# Mutating a nanobody against bacterial ribosomal protein bS20

Recognizing a small, highly charged helical protein means pairing with exposed charges that water already solvates well, while covering what little nonpolar surface lies among them. The target here was bacterial small ribosomal subunit protein bS20, at a site where glutamates, lysines and an arginine mingled with valines and a methionine. The binder was a 120-residue nanobody. All structures and binding outcomes described here were computed, not measured.

Target sequence: MANHKSAKKRAKQNEVRRMRNRSIKSQIKTAITRLRSIVEKEPEAAGKALQETTAVIDKAAKKGVLHRNTASRKVSRLAQMINKVSA

Starting binder: QVQLVESGGGLVQAGGSLRLSCAASGSTFSIRSMGWYRQAPGKQREVVATSRSDGSPFYADSVKGRFTISRDNDKNTVDLQMNNLKPEDTADYYCRALTRLSDGDYVAYWGQGTQVTVSS

Here is the predicted structure of the unmutated complex.
């Protein structure tokens, strides 16, 4: 029979993974907020800021925190916003 | 919608000065920043100077100390005083207004451009 120690270990591992994923999603939100602030306050730096934010999102996808399609859609929408301010 | 009209370009000798002016009209209440960009033949458009939303200026390294940006929010104008002009400053100069829409998105508006030619 599965023992109590094996179930307890699995529950702790799930909790750690859940906390890591929440932290990475928070980092993405922070990066996007920073990008929008840079567009408003320092528009000349928007292109570099997009590259940095894209890297954060792509890294989260590589870690499995975001599905690759979700990450691609987020990056595309941010790039479209930057294109509107650069065009 | 915002419309931008540049003026002040022309032909000038190296070491000379020009003042570019840009007047914004339309939905000017949405303008967050204004600035000047330039594009030389065969090159990509590059930032020259920006009057940021907090009023602080930004200058590209190639123009620091020679160019001065000034903005008049009451008249919705942005000017670029260009001193000690060099042949490498030759380009089409474009006024840009960054606007913030009611949904929080941003859109840039561009003028038609004004040509600056600096002869040696």
């Amino acid at each position: 029979m599965a023992n109590h120690k094996s179930a307890k270990k699995r529950a702790k591992q799930n909790e750690v993974r859940r906390m890591r994923n929440r932290s990475i999603k928070s980092q993405i939100k922070t990066a996007i907020t920073r990008l929008r602030s840079i567009v408003e306050k320092e528009p000349e730096a928007a292109g570099k800021a997009l590259q940095e934010t894209t890297a954060v999102i792509d890294k989260a996808a590589k870690k499995g925190v975001l599905h690759r399609n979700t990450a691609s859609r987020k990056v595309s929408r941010l790039a479209q916003m930057i294109n509107k301010v650069s065009a | 919608q915002v419309q931008l009209v540049e003026s002040g370009g022309g032909l000038v000798q190296a070491g000379g000065s020009l003042r570019l002016s840009c007047a914004a009209s339309g939905s000017t209440f949405s303008i967050r920043s204004m600035g000047w960009y330039r594009q030389a033949p065969g090159k990509q458009r590059e930032v020259v100077a920006t009057s940021r939303s907090d009023g602080s200026p930004f200058y590209a390294d190639s123009v620091k100390g020679r160019f001065t940006i000034s903005r008049d929010n009451d008249k919705n104008t942005v000017d670029l005083q260009m001193n000690n002009l060099k042949p490498e400053d030759t380009a089409d100069y474009y006024c840009r207004a960054l606007t913030r829409l009611s949904d929080g998105d941003y859109v840039a508006y561009w003028g038609q451009g004004t040509q600056v030619t600096v002869s040696s």

Residues were numbered sequentially along each chain, not by an antibody convention. All mutations were in the binder, and each variant was built on and compared with the running best, initially the starting design.

## 1. Positions 58 and 108

Arginine was put in place of Phe58, a CDR2 residue resting against target Glu44, and isoleucine in place of Ala108, a CDR3 residue that touched target Val85 and shared a backbone hydrogen bond with Lys84. If these mutations were made, binding would probably be little changed, so neither was kept. Arg58 formed salt bridges with target Glu42 and Glu44, while Ile108 retained Val85 but lost the hydrogen bond. Gains and losses may have cancelled.

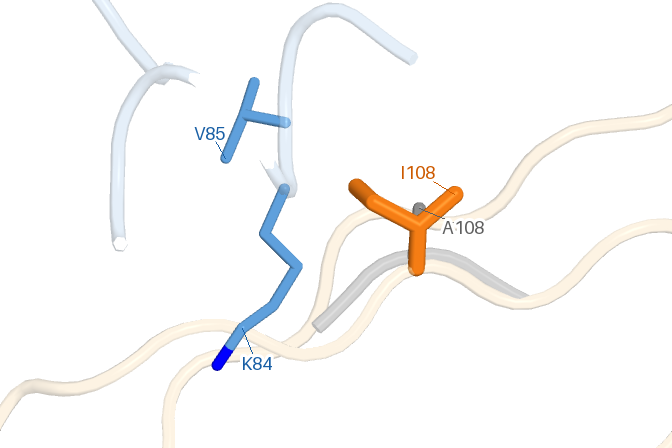
Isoleucine in place of Ala108 near target Lys84 and Val85, with the old binder laid onto the new pose (old side chain gray, new orange, target blue). Dashes in these pictures mark polar contacts in a single prediction; some don't hold up in repeat predictions, and the text doesn't count them.

## 2. Positions 50, 104 and 107

This variant had aspartate in place of Thr50 (CDR2), which lay against target Pro43; lysine in place of Gly104 (CDR3), which had no stable contact; and alanine in place of Val107 (CDR3), which grazed target Lys84 and Val85. The predicted verdict was a loss, and no reliable pose emerged. A carboxylate near target Pro43 and Glu44 may have been unfavorable.

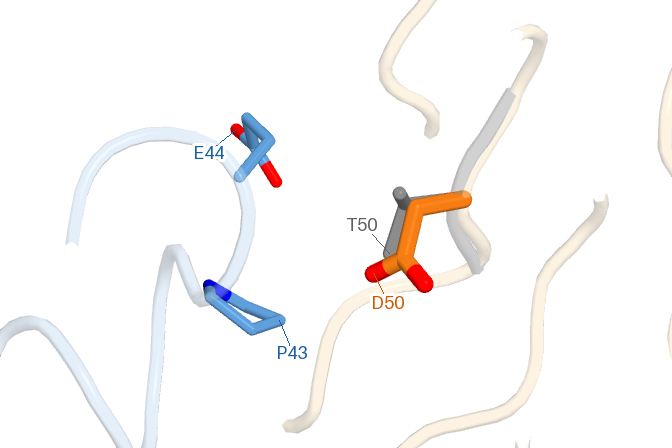
Aspartate in place of Thr50, superimposed on the earlier pose beside target Pro43 and Glu44.

## 3. Positions 102, 107 and 108

CDR3 received proline in place of Ser102, which made no lasting contact, with aspartate in place of Val107 and valine in place of Ala108, both beside target Lys84 and Val85. With these mutations, the binder was predicted to hold the target more firmly, and the variant became the running best. Asp107 formed a salt bridge with target Lys84, Val108 packed against Val85, and Pro102 made no steady contact. Matching charge to charge and nonpolar to nonpolar plausibly helped, though no mutation was isolated.

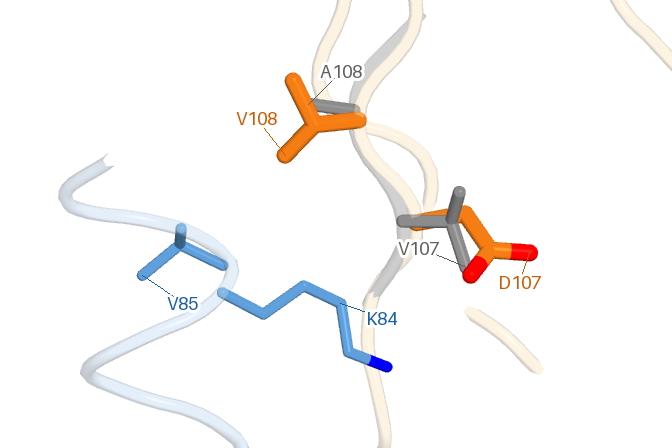
Aspartate in place of Val107 and valine in place of Ala108 near target Lys84 and Val85, with the old binder laid onto the new pose.

## 4. Positions 105, 106 and 108

CDR3 took isoleucine in place of Asp105, glutamate in place of Tyr106 and tryptophan in place of Val108. Asp105 had paired with target Lys84, and Val108 had touched Val85. Tyr106 had lain across target Arg36, Val39, Glu40, Met81 and Val85, hydrogen bonding to Glu40, Arg36 and Lys84. Predicted binding went down sharply, and the pose was uncertain. Trading a broadly packed ring for a negative charge beside target Glu40 was a likely contributor.

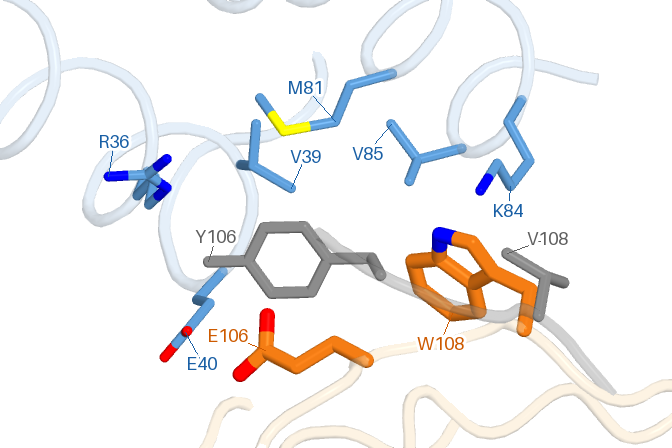
Glutamate in place of Tyr106 and tryptophan in place of Val108, superimposed on the earlier pose near target Val39, Glu40, Met81 and Val85.

## 5. Positions 98, 105 and 107

Threonine stood in place of Leu98 (CDR3), which packed against target Val39, Glu40 and Val85. Tyrosine in place of Asp105 and isoleucine in place of Asp107 replaced the salt-bridge partners of target Lys84. Binding would probably be severely compromised by these mutations. The complex could not be modelled reliably, but losing both carboxylates and shrinking the leucine offered a plausible explanation.

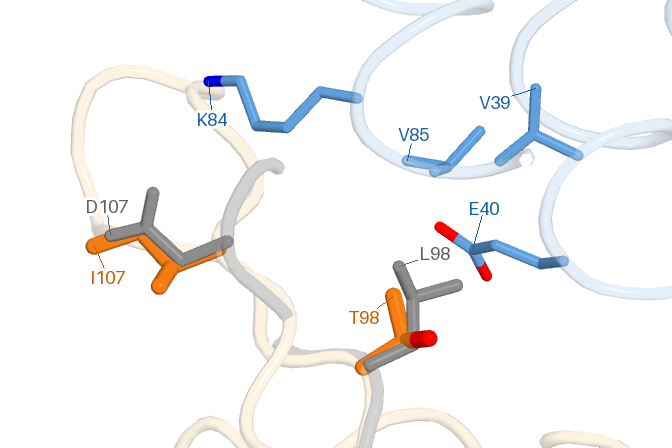
Threonine in place of Leu98 and isoleucine in place of Asp107, superimposed on the earlier pose near target Val39, Glu40, Lys84 and Val85.

## 6. Positions 103 and 106

Phenylalanine was introduced in place of Asp103 (CDR3), which brushed target Arg36, and glycine in place of Tyr106, which spanned target Val39, Glu40, Met81 and Val85. The computed verdict was a large loss, without a dependable pose. Glycine presumably left that patch uncovered and made the loop more flexible.

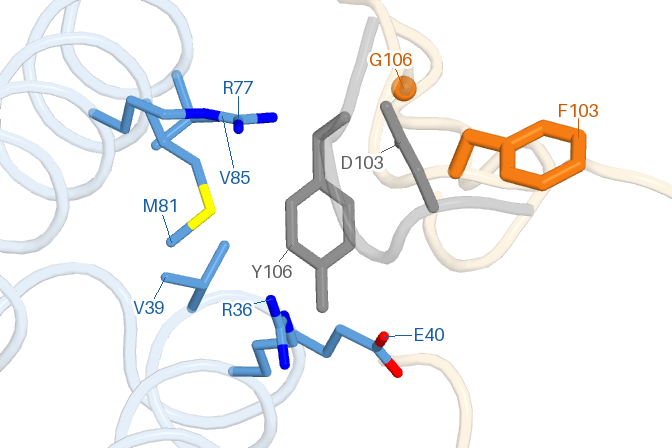
Glycine in place of Tyr106 and phenylalanine in place of Asp103, superimposed on the earlier pose near target Arg36, Val39, Glu40 and Met81.

## 7. Positions 33, 53 and 98

The mutations were threonine in place of Ser33 (CDR1), which skimmed target Glu40; glutamate in place of Ser53 (CDR2), which hydrogen bonded to it; and phenylalanine in place of Leu98, which packed against it and the nearby valines. The modelled binder held the target less firmly, with its placement in doubt. Glu53 may have repelled target Glu40, or the larger side chains may have crowded it.

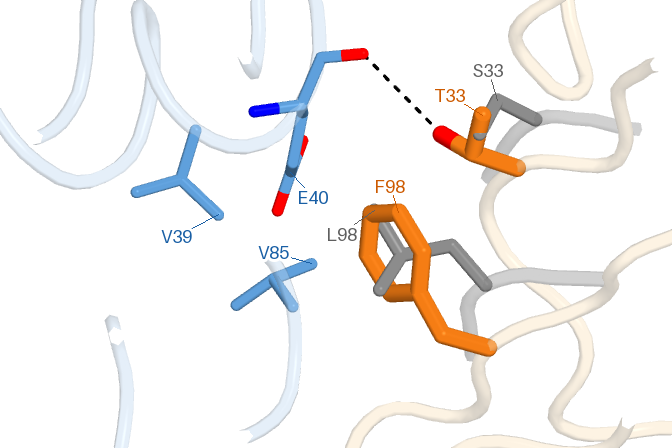
Phenylalanine in place of Leu98 and threonine in place of Ser33, with target Val39, Glu40 and Val85.

## 8. Positions 98, 105 and 108

This variant carried methionine in place of Leu98 and isoleucine in place of Val108, both of which touched target Val85, and tyrosine in place of Asp105, a partner of target Lys84. Predicted binding went down. Met98 no longer reached target Val85, Ile108 touched Lys84 and Val85, and Tyr105 lay against Arg77 and Met81. The new packing apparently did not repay the lost salt bridge and leucine contact.

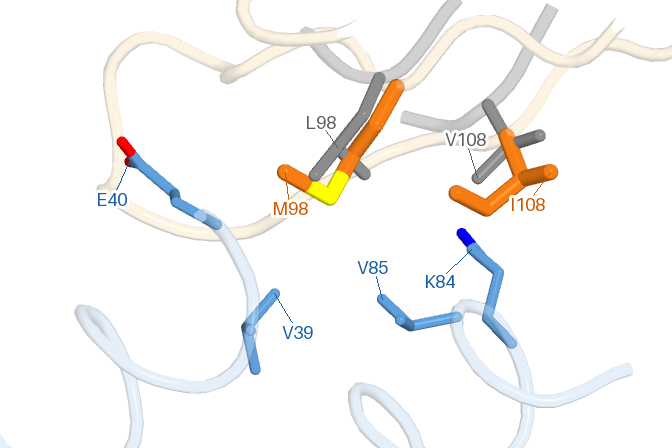
Methionine in place of Leu98 and isoleucine in place of Val108, with target Val39, Glu40, Lys84 and Val85.

## 9. Positions 100, 106 and 107

Alanine went in place of Arg100 (CDR3), which paired with target Glu40 but sat near the like-charged Arg36. It was joined by tryptophan in place of Tyr106, which covered target Val39 and Met81, and threonine in place of Asp107, which paired with Lys84. These mutations would probably compromise binding. No trustworthy pose was found, so a poor fit of the larger ring remained only one possible cause.

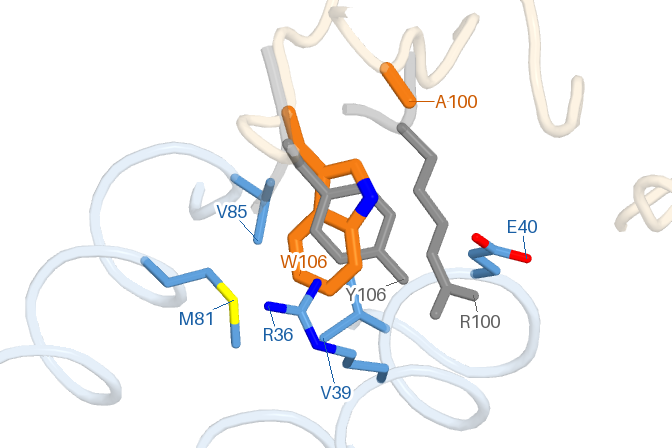
Tryptophan in place of Tyr106 and alanine in place of Arg100, with target Arg36, Val39, Glu40, Met81 and Val85.

## 10. Positions 52, 54 and 98

CDR2 received leucine in place of Arg52, which packed against target Lys41 and hydrogen bonded to its backbone, and phenylalanine in place of Asp54, which grazed Lys41. Proline went in place of Leu98, beside target Val39 and Val85. The predicted verdict was a heavy loss, with the binding mode unresolved. Proline may have distorted CDR3, and the new CDR2 side chains offered the lysine no polar partner.

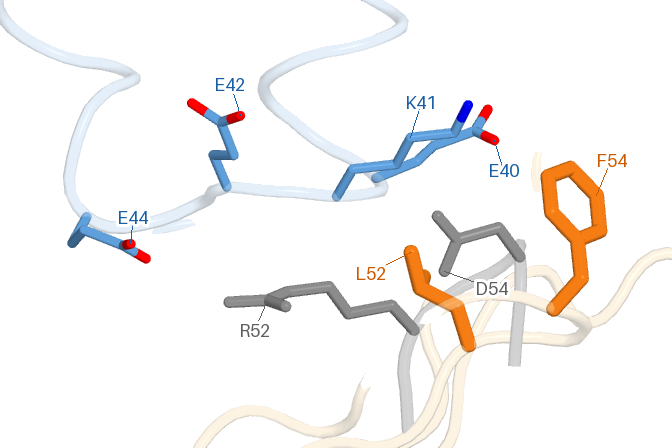
Leucine in place of Arg52 and phenylalanine in place of Asp54, superimposed on the earlier pose near target Glu40, Lys41, Glu42 and Glu44.

## 11. Positions 105 and 106

Tryptophan was put in place of Asp105, which paired with target Lys84, and histidine in place of Tyr106, which bonded to Glu40 and covered the adjacent nonpolar patch. The binder was expected to hold the target less firmly, and no convincing pose was obtained. Tryptophan could not replace the charge, and the smaller, more polar histidine probably covered the patch less well.

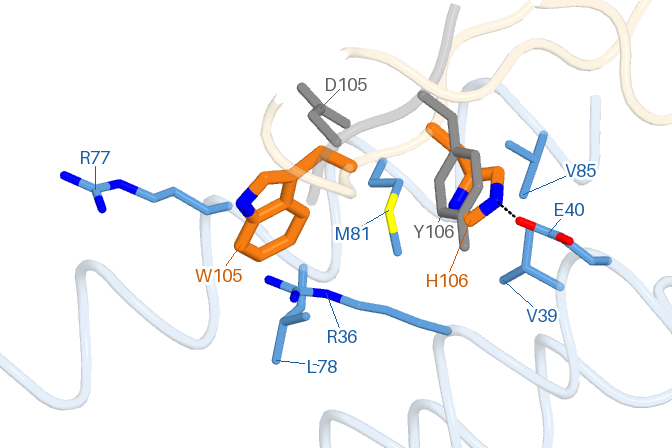
Histidine in place of Tyr106 and tryptophan in place of Asp105, with target Val39, Glu40, Arg77, Met81 and Val85.

## 12. Positions 52, 58 and 106

This variant had glutamine in place of Arg52, which contacted target Lys41; leucine in place of Phe58, now only skimming target Glu44; and phenylalanine in place of Tyr106, a hydrogen-bond partner of target Glu40 and Arg36. Predicted binding stayed put, as did the running best. Phe106 lost those bonds but kept the packing, Gln52 bonded to the backbone of target Glu40, and Leu58 met Glu42. The ring seemingly did much of the tyrosine's work, though CDR2 may have compensated.

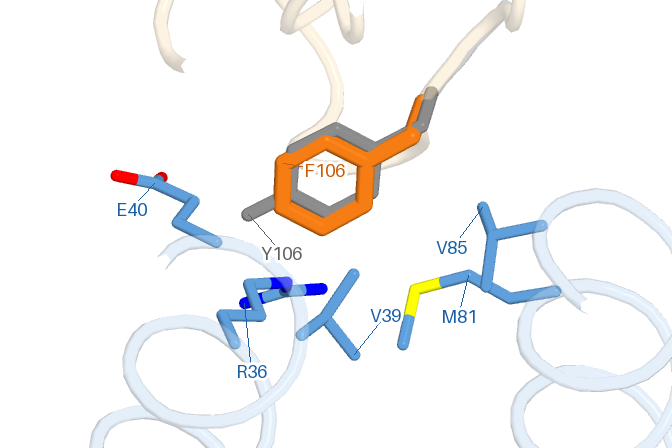
Phenylalanine in place of Tyr106, with target Arg36, Val39, Glu40, Met81 and Val85.

## 13. Positions 56 and 100

Alanine was introduced in place of Ser56 (CDR2), which lacked stable contacts, and leucine in place of Arg100, which lay between target Glu40 and Arg36. Binding would probably be greatly improved by this pair, which entered the running best. Ala56 only grazed target Lys41, and Leu100 grazed Arg36, while binder Ser33 gained a hydrogen bond to the backbone of target Glu40. Relief of arginine repulsion may have outweighed the lost salt bridge. Alanine at position 100 had also removed that charge in variant 9, where the accompanying mutations may have masked any benefit.

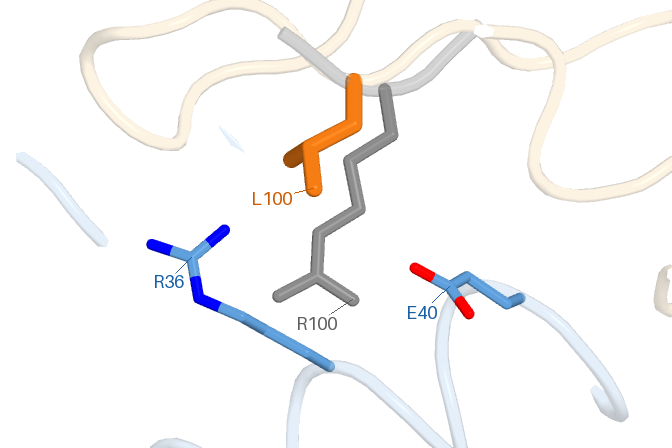
Leucine in place of Arg100, with target Arg36 and Glu40.

## 14. Positions 98 and 105

The mutations were tyrosine in place of Leu98, which packed against target Val39, Glu40 and Val85, and glutamate in place of Asp105, the partner of target Lys84. The computed verdict was a large loss. Tyr98 lost target Val39, and Glu105 merely brushed Arg77 and Met81, forming no salt bridge. Side-chain length and shape evidently mattered even with the charge conserved.

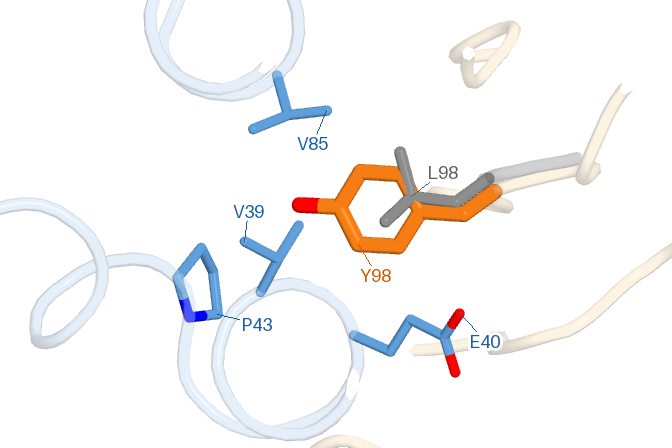
Tyrosine in place of Leu98, with target Val39, Glu40, Pro43 and Val85.

## 15. Positions 32, 52 and 106

Tyrosine went in place of Arg32 (CDR1) and threonine in place of Arg52, both then salt-bridged to target Glu40. Isoleucine went in place of Tyr106, which hydrogen bonded to that glutamate and covered the nearby valines. The modelled binder held the target far less firmly. Tyr32 lost contact, Thr52 touched only target Lys41, and Ile106 only Met81 and Lys84. Stripping Glu40 of these partners while uncovering the valines probably explained the drop.

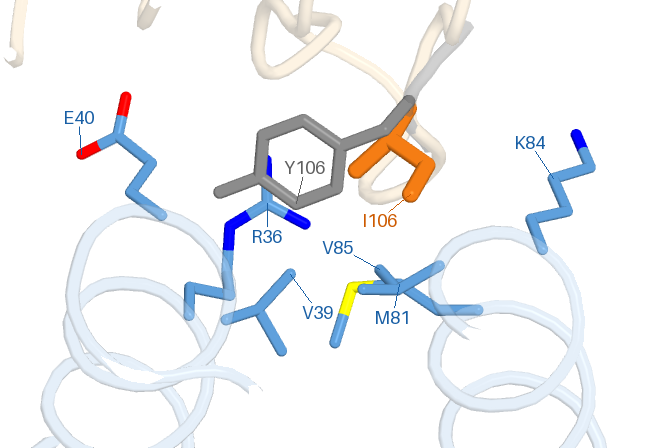
Isoleucine in place of Tyr106, with target Val39, Glu40, Met81, Lys84 and Val85.

## 16. Positions 52, 57 and 58

CDR2 took alanine in place of Arg52, which contacted target Ser37, Glu40 and Lys41; threonine in place of Pro57, which grazed Lys41; and asparagine in place of Phe58, which packed against Lys41 and Glu42. Predicted binding went up, and the variant became the running best. Asn58 hydrogen bonded to the backbone of target Lys41, binder Ala52 and Ala56 packed against that lysine, and binder Asp54 formed a salt bridge with it. Thr57 made no steady contact. Smaller side chains may together have let the loop settle around the lysine.

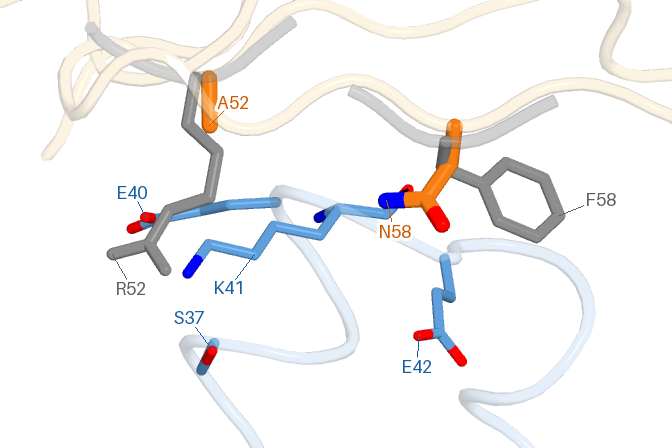
Alanine in place of Arg52 and asparagine in place of Phe58, with target Ser37, Glu40, Lys41 and Glu42.

## 17. Positions 104 and 106

Arginine was put in place of Gly104, whose backbone now hydrogen bonded to target Arg36, and phenylalanine in place of Tyr106, which bonded to Glu40 and packed broadly. Binding would probably be compromised by these mutations. Arg104 kept the backbone bond, while Phe106 lost the Glu40 hydrogen bond and its packing on target Arg36 and Val85. Because phenylalanine had been tolerated in variant 12, the added charge near Arg36 was suspect, though the background also differed.

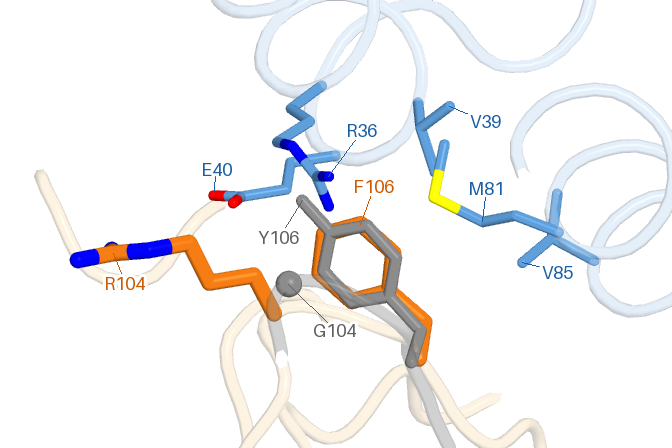
Phenylalanine in place of Tyr106 and arginine in place of Gly104, with target Arg36, Val39, Glu40, Met81 and Val85.

## 18. Positions 32 and 33

CDR1 received leucine in place of Arg32, which formed a salt bridge with target Glu40, and lysine in place of Ser33, which hydrogen bonded to its backbone. The predicted verdict was a large loss, and the binder could not be placed reliably. Shifting the positive charge by one residue apparently failed to preserve the pairing, and lysine may have been too long for the serine's position.

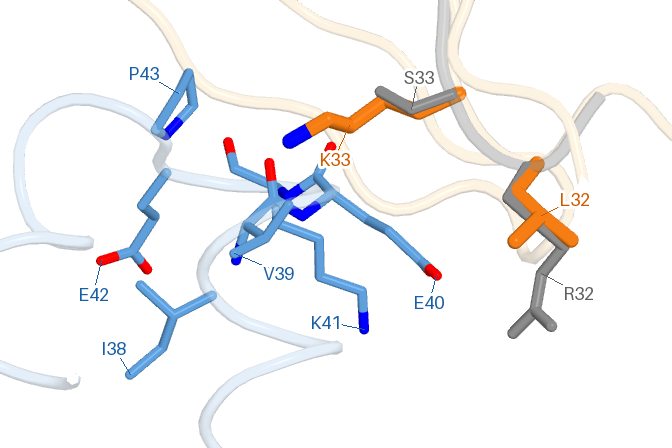
Lysine in place of Ser33 and leucine in place of Arg32, superimposed on the earlier pose near target Val39, Glu40 and Lys41.

## What the predictions favored

The best design overall was variant 16, which also carried the mutations of variants 3 and 13. It had a confidently modelled interface and was predicted to bind far better than the starting design.

Final binder: QVQLVESGGGLVQAGGSLRLSCAASGSTFSIRSMGWYRQAPGKQREVVATSASDGATNYADSVKGRFTISRDNDKNTVDLQMNNLKPEDTADYYCRALTLLPDGDYDVYWGQGTQVTVSS

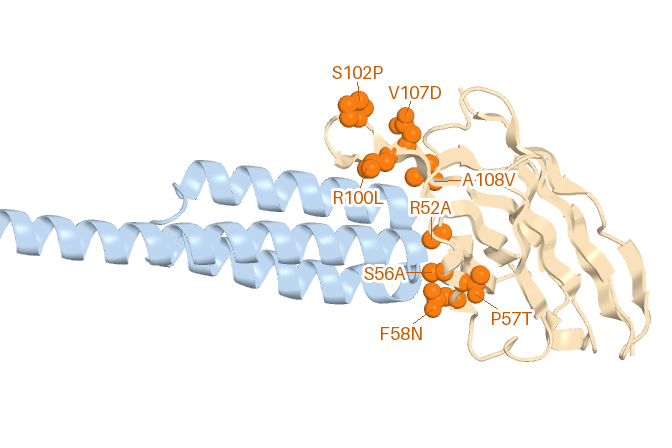
The whole final complex, with the target pale blue, the binder pale orange and side chains that differed from the start as orange spheres.

The predictions favored a CDR3 that covered target Val39, Met81 and Val85 with an aromatic ring at binder position 106, preferably tyrosine, flanked by Leu98 and Val108. Target Glu40 was best met by binder Arg32, Ser33 and the Tyr106 hydroxyl, and target Lys84 by the short carboxylate of binder Asp105. Around target Lys41, the preferred CDR2 combined small Ala52 and Ala56 with acidic Asp54 and hydrogen-bonding Thr50 and Asn58.

Because mutations always came in groups, individual preferences remained inferences. The predictions argued against positive charge near target Arg36 (binder positions 100 and 104) and new acids near the target's glutamates (positions 50, 53 and 106). They also disfavored nonaromatic residues at position 106 and every tested replacement of binder Arg32, Ser33, Leu98 or Asp105.